Student: What are we starting from?

Tutor: The target is the oxygen regulatory protein NreC from Solirubrobacterales: MFAAAIRPARPIRVAVADDCILIRHALAEILGAADEVELVAVCADADELRAAVAAHAPDVVITDIRMPPTMTDDGIRVADELRRTRPEIGVIVLSAYCEPWYAVALLRHGSDRRAYLLKGRLASVPQLLATITAVASGGSLVDAELTRVLGLGDQVT

The binder is a 67-residue minibinder: MDPTDKFWRKLQAVIEYYEEKVQEIEEKNGKSSEEVKKEIEEELLKIFEKLRKEFRKERRRRRRRRR

All structures and binding outcomes here are computed, not measured.

Student: How does the binder sit?

Tutor: Its two helices lie against the target helix carrying Leu22, Ala26 and Ile30. From the first, Trp8 reaches target Leu27, Ile30 and Leu122 and hydrogen-bonds to a loop backbone. From the second, Leu44, Leu45 and Phe48 cover the stretch from target Ile21 to Ala26, while Arg56 forms a salt bridge with target Glu29. This design is our reference until a step beats it.

Student: Do L45F and F48H make it a weaker binder?

Tutor: Yes, it is predicted to be weaker. Binder Leu45 lies against target Ile21 and His25, and Phe48 against Leu22, His25 and Ala26. The variant has no reliable placement. Extra bulk at 45 or a polar ring at 48 might disturb this largely nonpolar contact.

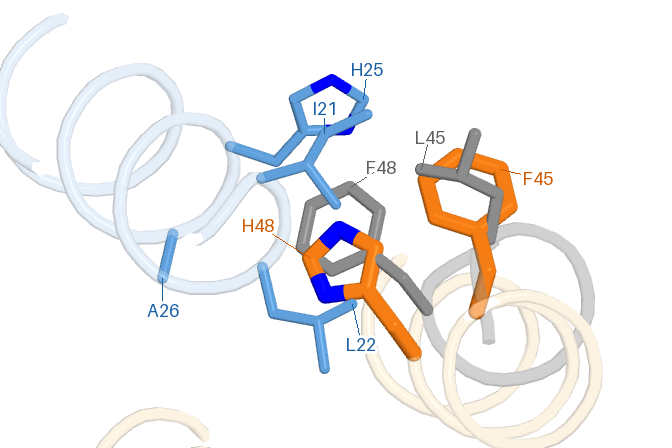
F48H and L45F near target Ile21, Leu22, His25 and Ala26, with old side chains gray, new ones orange and target residues blue. Here and below, any dashes link polar atoms that lie close in one sampled model; some don't hold up in repeat predictions, and the text doesn't count them.

Student: Do I15L and F48L make it stickier?

Tutor: No, less sticky in the prediction. Binder Ile15 touches target Leu22 and Ile23, near the Phe48 contact. Both replacements stay hydrophobic, yet the binding arrangement becomes uncertain, and we can't tell which mutation is responsible.

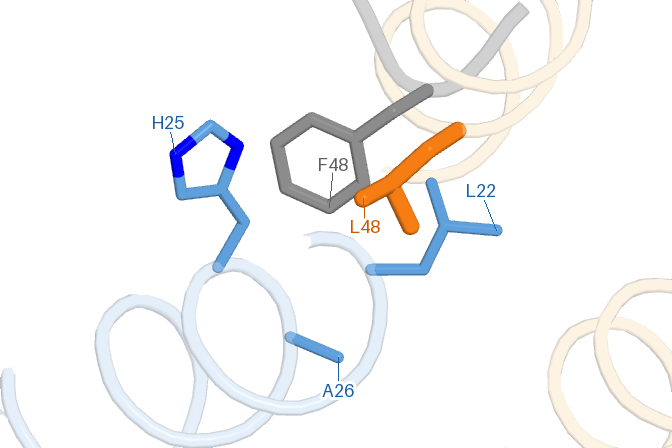
F48L beside target Leu22, His25 and Ala26.

Student: Do T4F and E41Q improve binding, or are they a liability?

Tutor: They improve predicted binding greatly, and this becomes the reference. Binder Thr4 meets target Ile30 and Val125; Phe4 keeps those and extends to Leu122, Ala123 and Ser124, plausibly burying more surface. Gln41 touches target Ile21 as the glutamate does, but removes a negative charge near target Asp19. Either could help, and the gain comes despite binder Asp5 losing its hydrogen bond to target Val125.

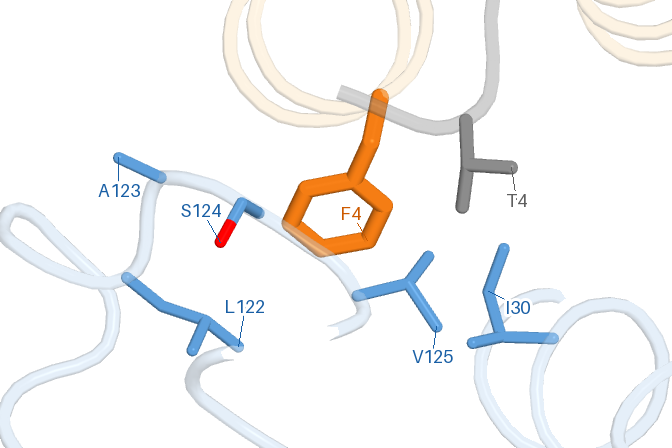
T4F among target Ile30, Leu122, Ala123, Ser124 and Val125.

Student: Which binds more tightly, the reference or a variant with D5N, L11K and R52Y?

Tutor: The reference, by a wide computed margin. Its Asp5, Leu11 and Arg52 contact target Ala123, Leu22 and Glu29, respectively. The variant can't be placed with confidence. I suspect Lys11, because burying a charge against leucine is costly, though a positive charge beside Glu29 disappears too.

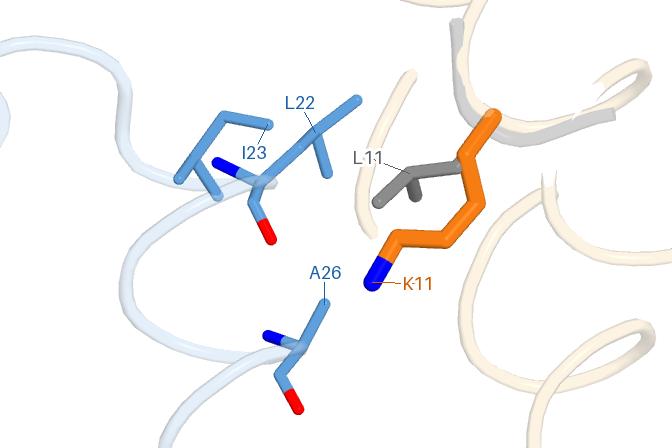
L11K near target Leu22, Ile23 and Ala26, with the variant laid onto the earlier design's pose.

Student: How would you classify L11F, I15Y and E34Q: enhancing, neutral or detrimental?

Tutor: Enhancing for predicted affinity, so all three carry forward. Where binder Leu11 touches target Leu22, Phe11 also covers Ile23 and Ala26. Tyr15 keeps the isoleucine's contacts with target Cys20 and Ile23 and trades Leu22 for Lys119. Gln34 only grazes target Met71. The binder shifts, moving Phe4 toward target Ala33 and restoring Asp5's hydrogen bond. The broad rings may fill this surface better.

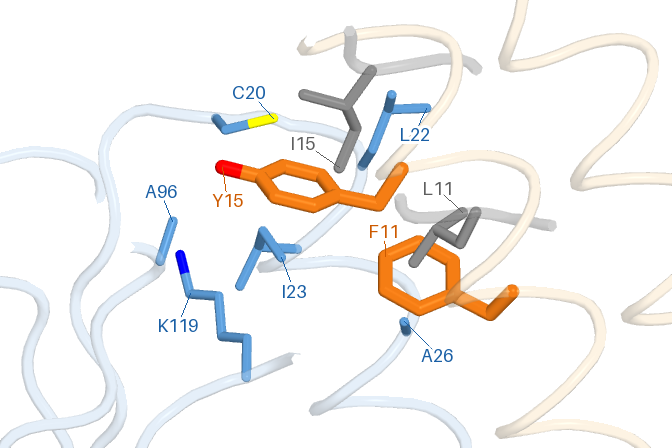
I15Y and L11F with target Cys20, Leu22, Ile23, Ala26, Ala96 and Lys119.

Student: Should I expect Q12N, Q41R and R56A to leave binding intact, or change it?

Tutor: Expect a change, much for the worse. In the reference, Gln12 hydrogen-bonds to the backbone of target Lys119 and Leu122, Gln41 to that of Ile21, and Arg56 pairs with Glu29. No dependable complex emerges for the variant. Asparagine may fall short, arginine may crowd its site, and alanine cannot form a salt bridge.

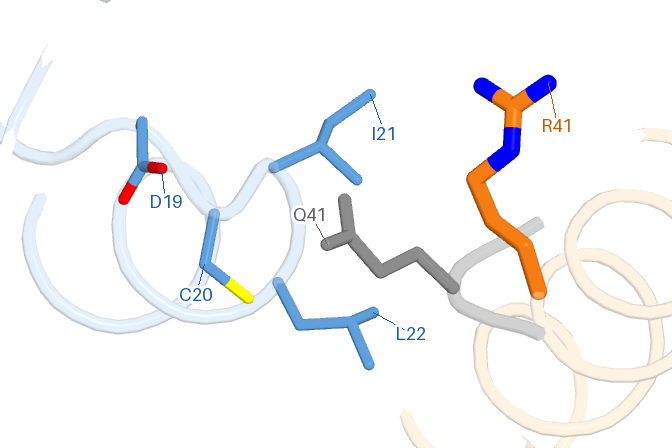
Q41R beside target Asp19, Cys20, Ile21 and Leu22.

Student: Do F4K, Y15L and R52K weaken the binder?

Tutor: Yes, the modelled binding is weaker. Lys4 keeps target Ala33 and Val125 but loses the phenylalanine's contacts with Ile30 and Ala34, and Leu15 gives up Cys20. Lys52 stays by target Glu29 and adds a hydrogen bond to His25, while binder Arg59 loses its bond to the Ala33 backbone. Reduced nonpolar coverage probably outweighs the new bond.

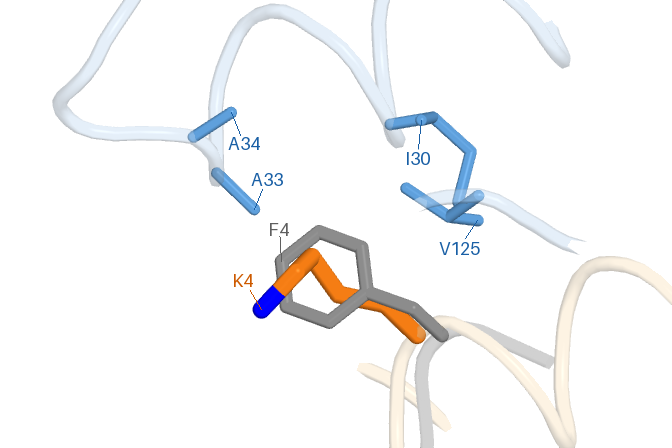
F4K near target Ile30, Ala33, Ala34 and Val125.

Student: Would E19L, Q41L and R56H make it stickier?

Tutor: No, it is predicted to be less sticky. Leu19 merely brushes target Tyr97, to which the glutamate hydrogen-bonds. Leu41 still touches target Ile21 and Leu22 but cannot make glutamine's hydrogen bond. His56 reduces the salt bridge with target Glu29 to a hydrogen bond. These polar interactions seem worth more than the added hydrophobicity.

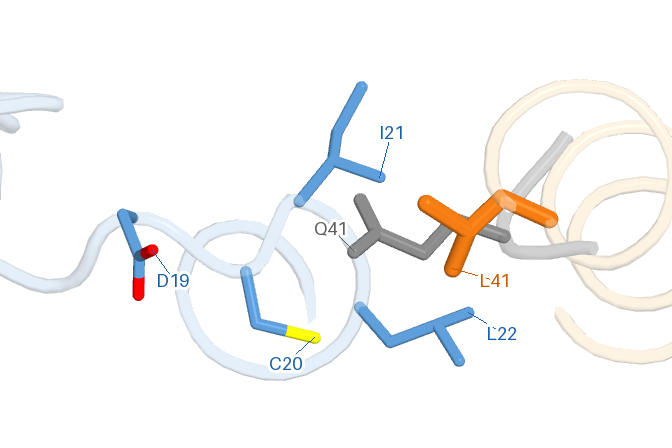
Q41L beside target Asp19, Cys20, Ile21 and Leu22.

Student: Are W8M, F11M and F55Y an improvement or a liability?

Tutor: A severe liability in the prediction. Binder Trp8 and Phe11 span the target's hydrophobic face, from Leu22 to Val125, while Phe55 rests against Glu29 and Ala33. The variant has no trustworthy position. Flexible methionines probably fill that face less well, and they lack the ring NH with which tryptophan can bond to the target's Leu122 backbone.

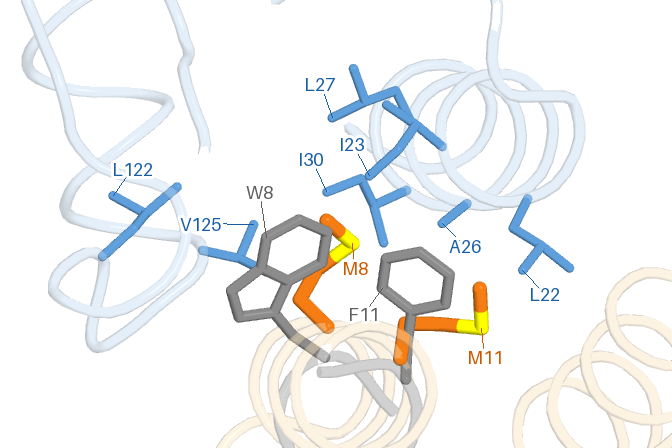
W8M and F11M, with the variant laid onto the earlier design's pose, near target Leu22, Ile23, Ala26, Leu27, Ile30, Leu122 and Val125.

Student: Compare F11W, Q12M and Y18F with the reference. Which binds more tightly?

Tutor: The reference is predicted to, by far, and the variant's placement is unresolved. Tryptophan may be too large where Phe11 meets target Leu22, Ile23 and Ala26. Methionine cannot replace Gln12's hydrogen bonds to the target loop. Position 18, beside target Leu22, loses only a hydroxyl, but its share is unknown.

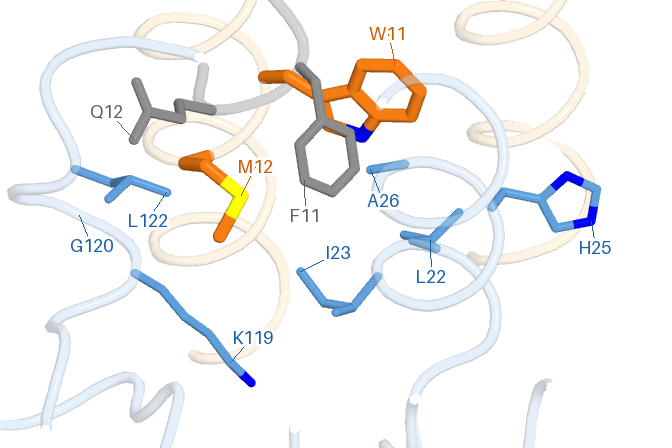
F11W and Q12M with target Leu22, Ile23, His25, Ala26, Lys119, Gly120 and Leu122.

Student: Are F4Q, Y15W and E19F enhancing, neutral or detrimental?

Tutor: Detrimental to computed affinity. Gln4 hydrogen-bonds to the target's Ala33 backbone but loses the phenylalanine's contacts with Ile30 and Ala34. Trp15 touches the same target residues as tyrosine, and Phe19 leans against target Tyr97 instead of hydrogen-bonding to it. As with lysine, a polar residue at binder position 4 may cover that patch poorly.

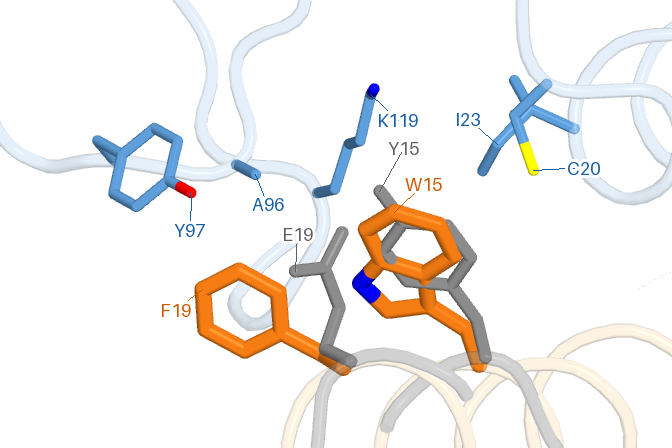
Y15W and E19F near target Cys20, Ile23, Ala96, Tyr97 and Lys119.

Student: Will F7Y, E19V and L44I leave binding intact?

Tutor: No, predicted binding changes sharply for the worse. Binder Phe7 lies against target Ala26, Glu29 and Ile30, Glu19 bonds to Tyr97, and Leu44 touches Leu22. The variant finds no convincing fit. Valine can't make that bond, and both it and isoleucine are less favorable in helices, but the contacts don't explain so large a drop.

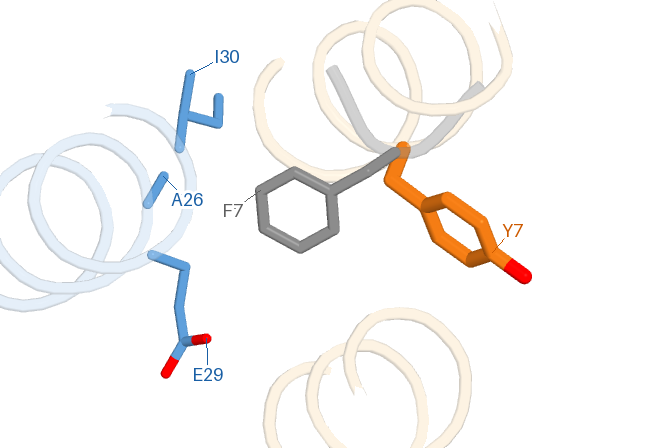
F7Y beside target Ala26, Glu29 and Ile30.

Student: Do W8L, Y15V and R52N make a weaker binder?

Tutor: Yes, far weaker as modelled, with no reliable complex. All three side chains shrink. Leucine probably can't match Trp8's reach across target Leu27, Ile30, Leu122 and Val125, valine may miss Tyr15's partner Lys119, and asparagine removes a positive charge beside Glu29. Both Trp8 replacements accompany large losses, though neither occurs alone.

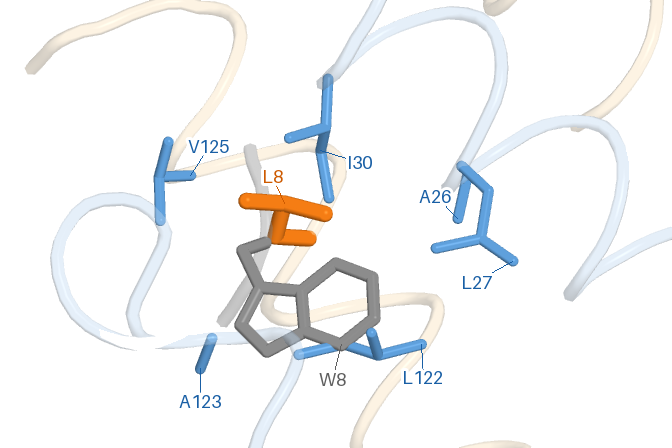
W8L among target Ala26, Leu27, Ile30, Leu122, Ala123 and Val125.

Student: Is it stickier with D5Q, Q12E and L45F?

Tutor: No, less sticky by prediction. Gln5 loses the aspartate's contact with target Ser124 and its bond to the Val125 backbone. Glu12 bonds to the backbone of target Ala123 instead of Lys119 and Leu122, perhaps because a carboxylate can't donate hydrogen bonds as an amide can. Phe45 keeps leucine's partners, so I suspect the disturbed loop contacts.

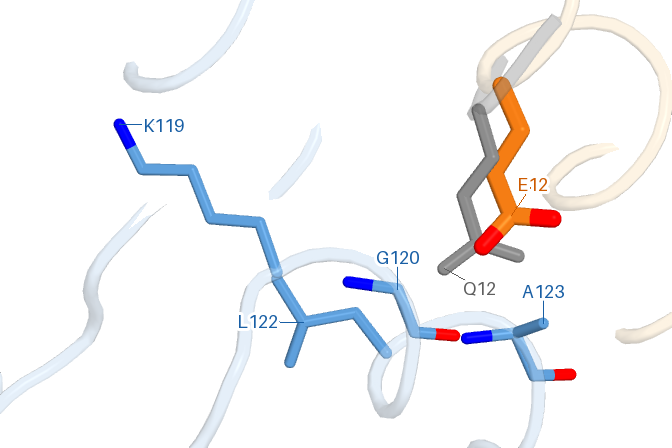
Q12E near target Lys119, Gly120, Leu122 and Ala123.

Student: Do F11L, L45F and R59Y help, or are they a liability?

Tutor: They are a large predicted liability, and the variant's position is uncertain. Leucine may cover less of target Leu22, Ile23 and Ala26 than Phe11, and tyrosine may not reproduce Arg59's bond to the target's Ala33 backbone. Phe45, by target Ile21 and His25, still allows a defined complex in the previous step, so it is unlikely to be the whole cause.

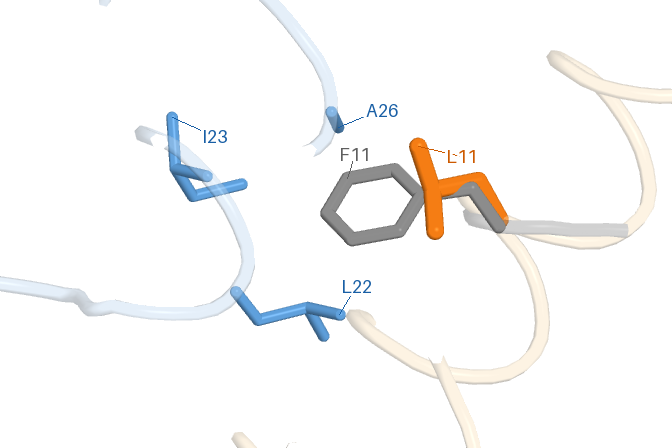
F11L beside target Leu22, Ile23 and Ala26.

Student: Which binds more tightly, the reference or the variant with E35Q, F48L and E49Q?

Tutor: The variant is predicted to, and it becomes the reference. Binder position 48 keeps target His25 and trades Ala26 for Leu22. Gln49 just skims His25, position 35 has no lasting target contact either way, and binder Arg52 gains a salt bridge with target Glu29. Removing negative charge may ease the approach to Glu29. Since F48L also appears in an earlier losing step, its effect may depend on its neighbors, or the accompanying mutations may decide both results.

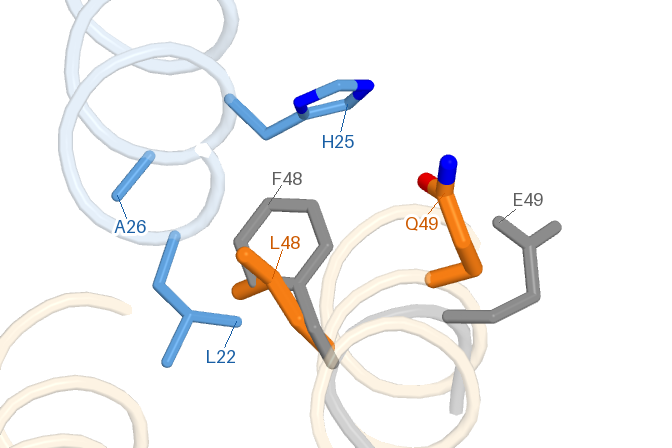
F48L and E49Q near target Leu22, His25 and Ala26.

Student: So which design is best overall?

Tutor: That one, with a confidently modelled interface and far better predicted binding than the start. It carries T4F, L11F, I15Y, E34Q, E35Q, E41Q, F48L and E49Q: MDPFDKFWRKFQAVYEYYEEKVQEIEEKNGKSSQQVKKEIQEELLKILQKLRKEFRKERRRRRRRRR

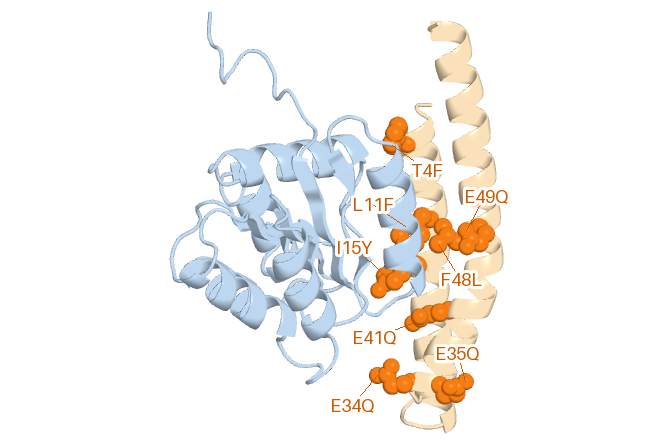
The final complex, with the target pale blue, the binder pale orange and side chains that differ from the start as orange spheres.

Student: What does this target want from a binder?

Tutor: The predictions favor an aromatic face on the binder's first helix, with Phe4, Phe7, Trp8, Phe11 and Tyr15 covering target Leu22, Ile23, Ala26, Leu27, Ile30 and Val125. On the second helix, they favor leucines at 44, 45 and 48, against target Ile21, Leu22 and His25. Around that core, they favor Gln12 and Gln41 for hydrogen bonds to the target backbone, Arg52 and Arg56 for target Glu29, and Phe55 and Arg59 by target Ala33.

Because every step combines mutations, individual preferences remain inferences. The results argue against polar residues at binder position 4, smaller ones at 8, a charge or a change of size at 11, phenylalanine at 45, and trading the hydrogen bonds at 12, 19 and 41 for hydrophobic bulk.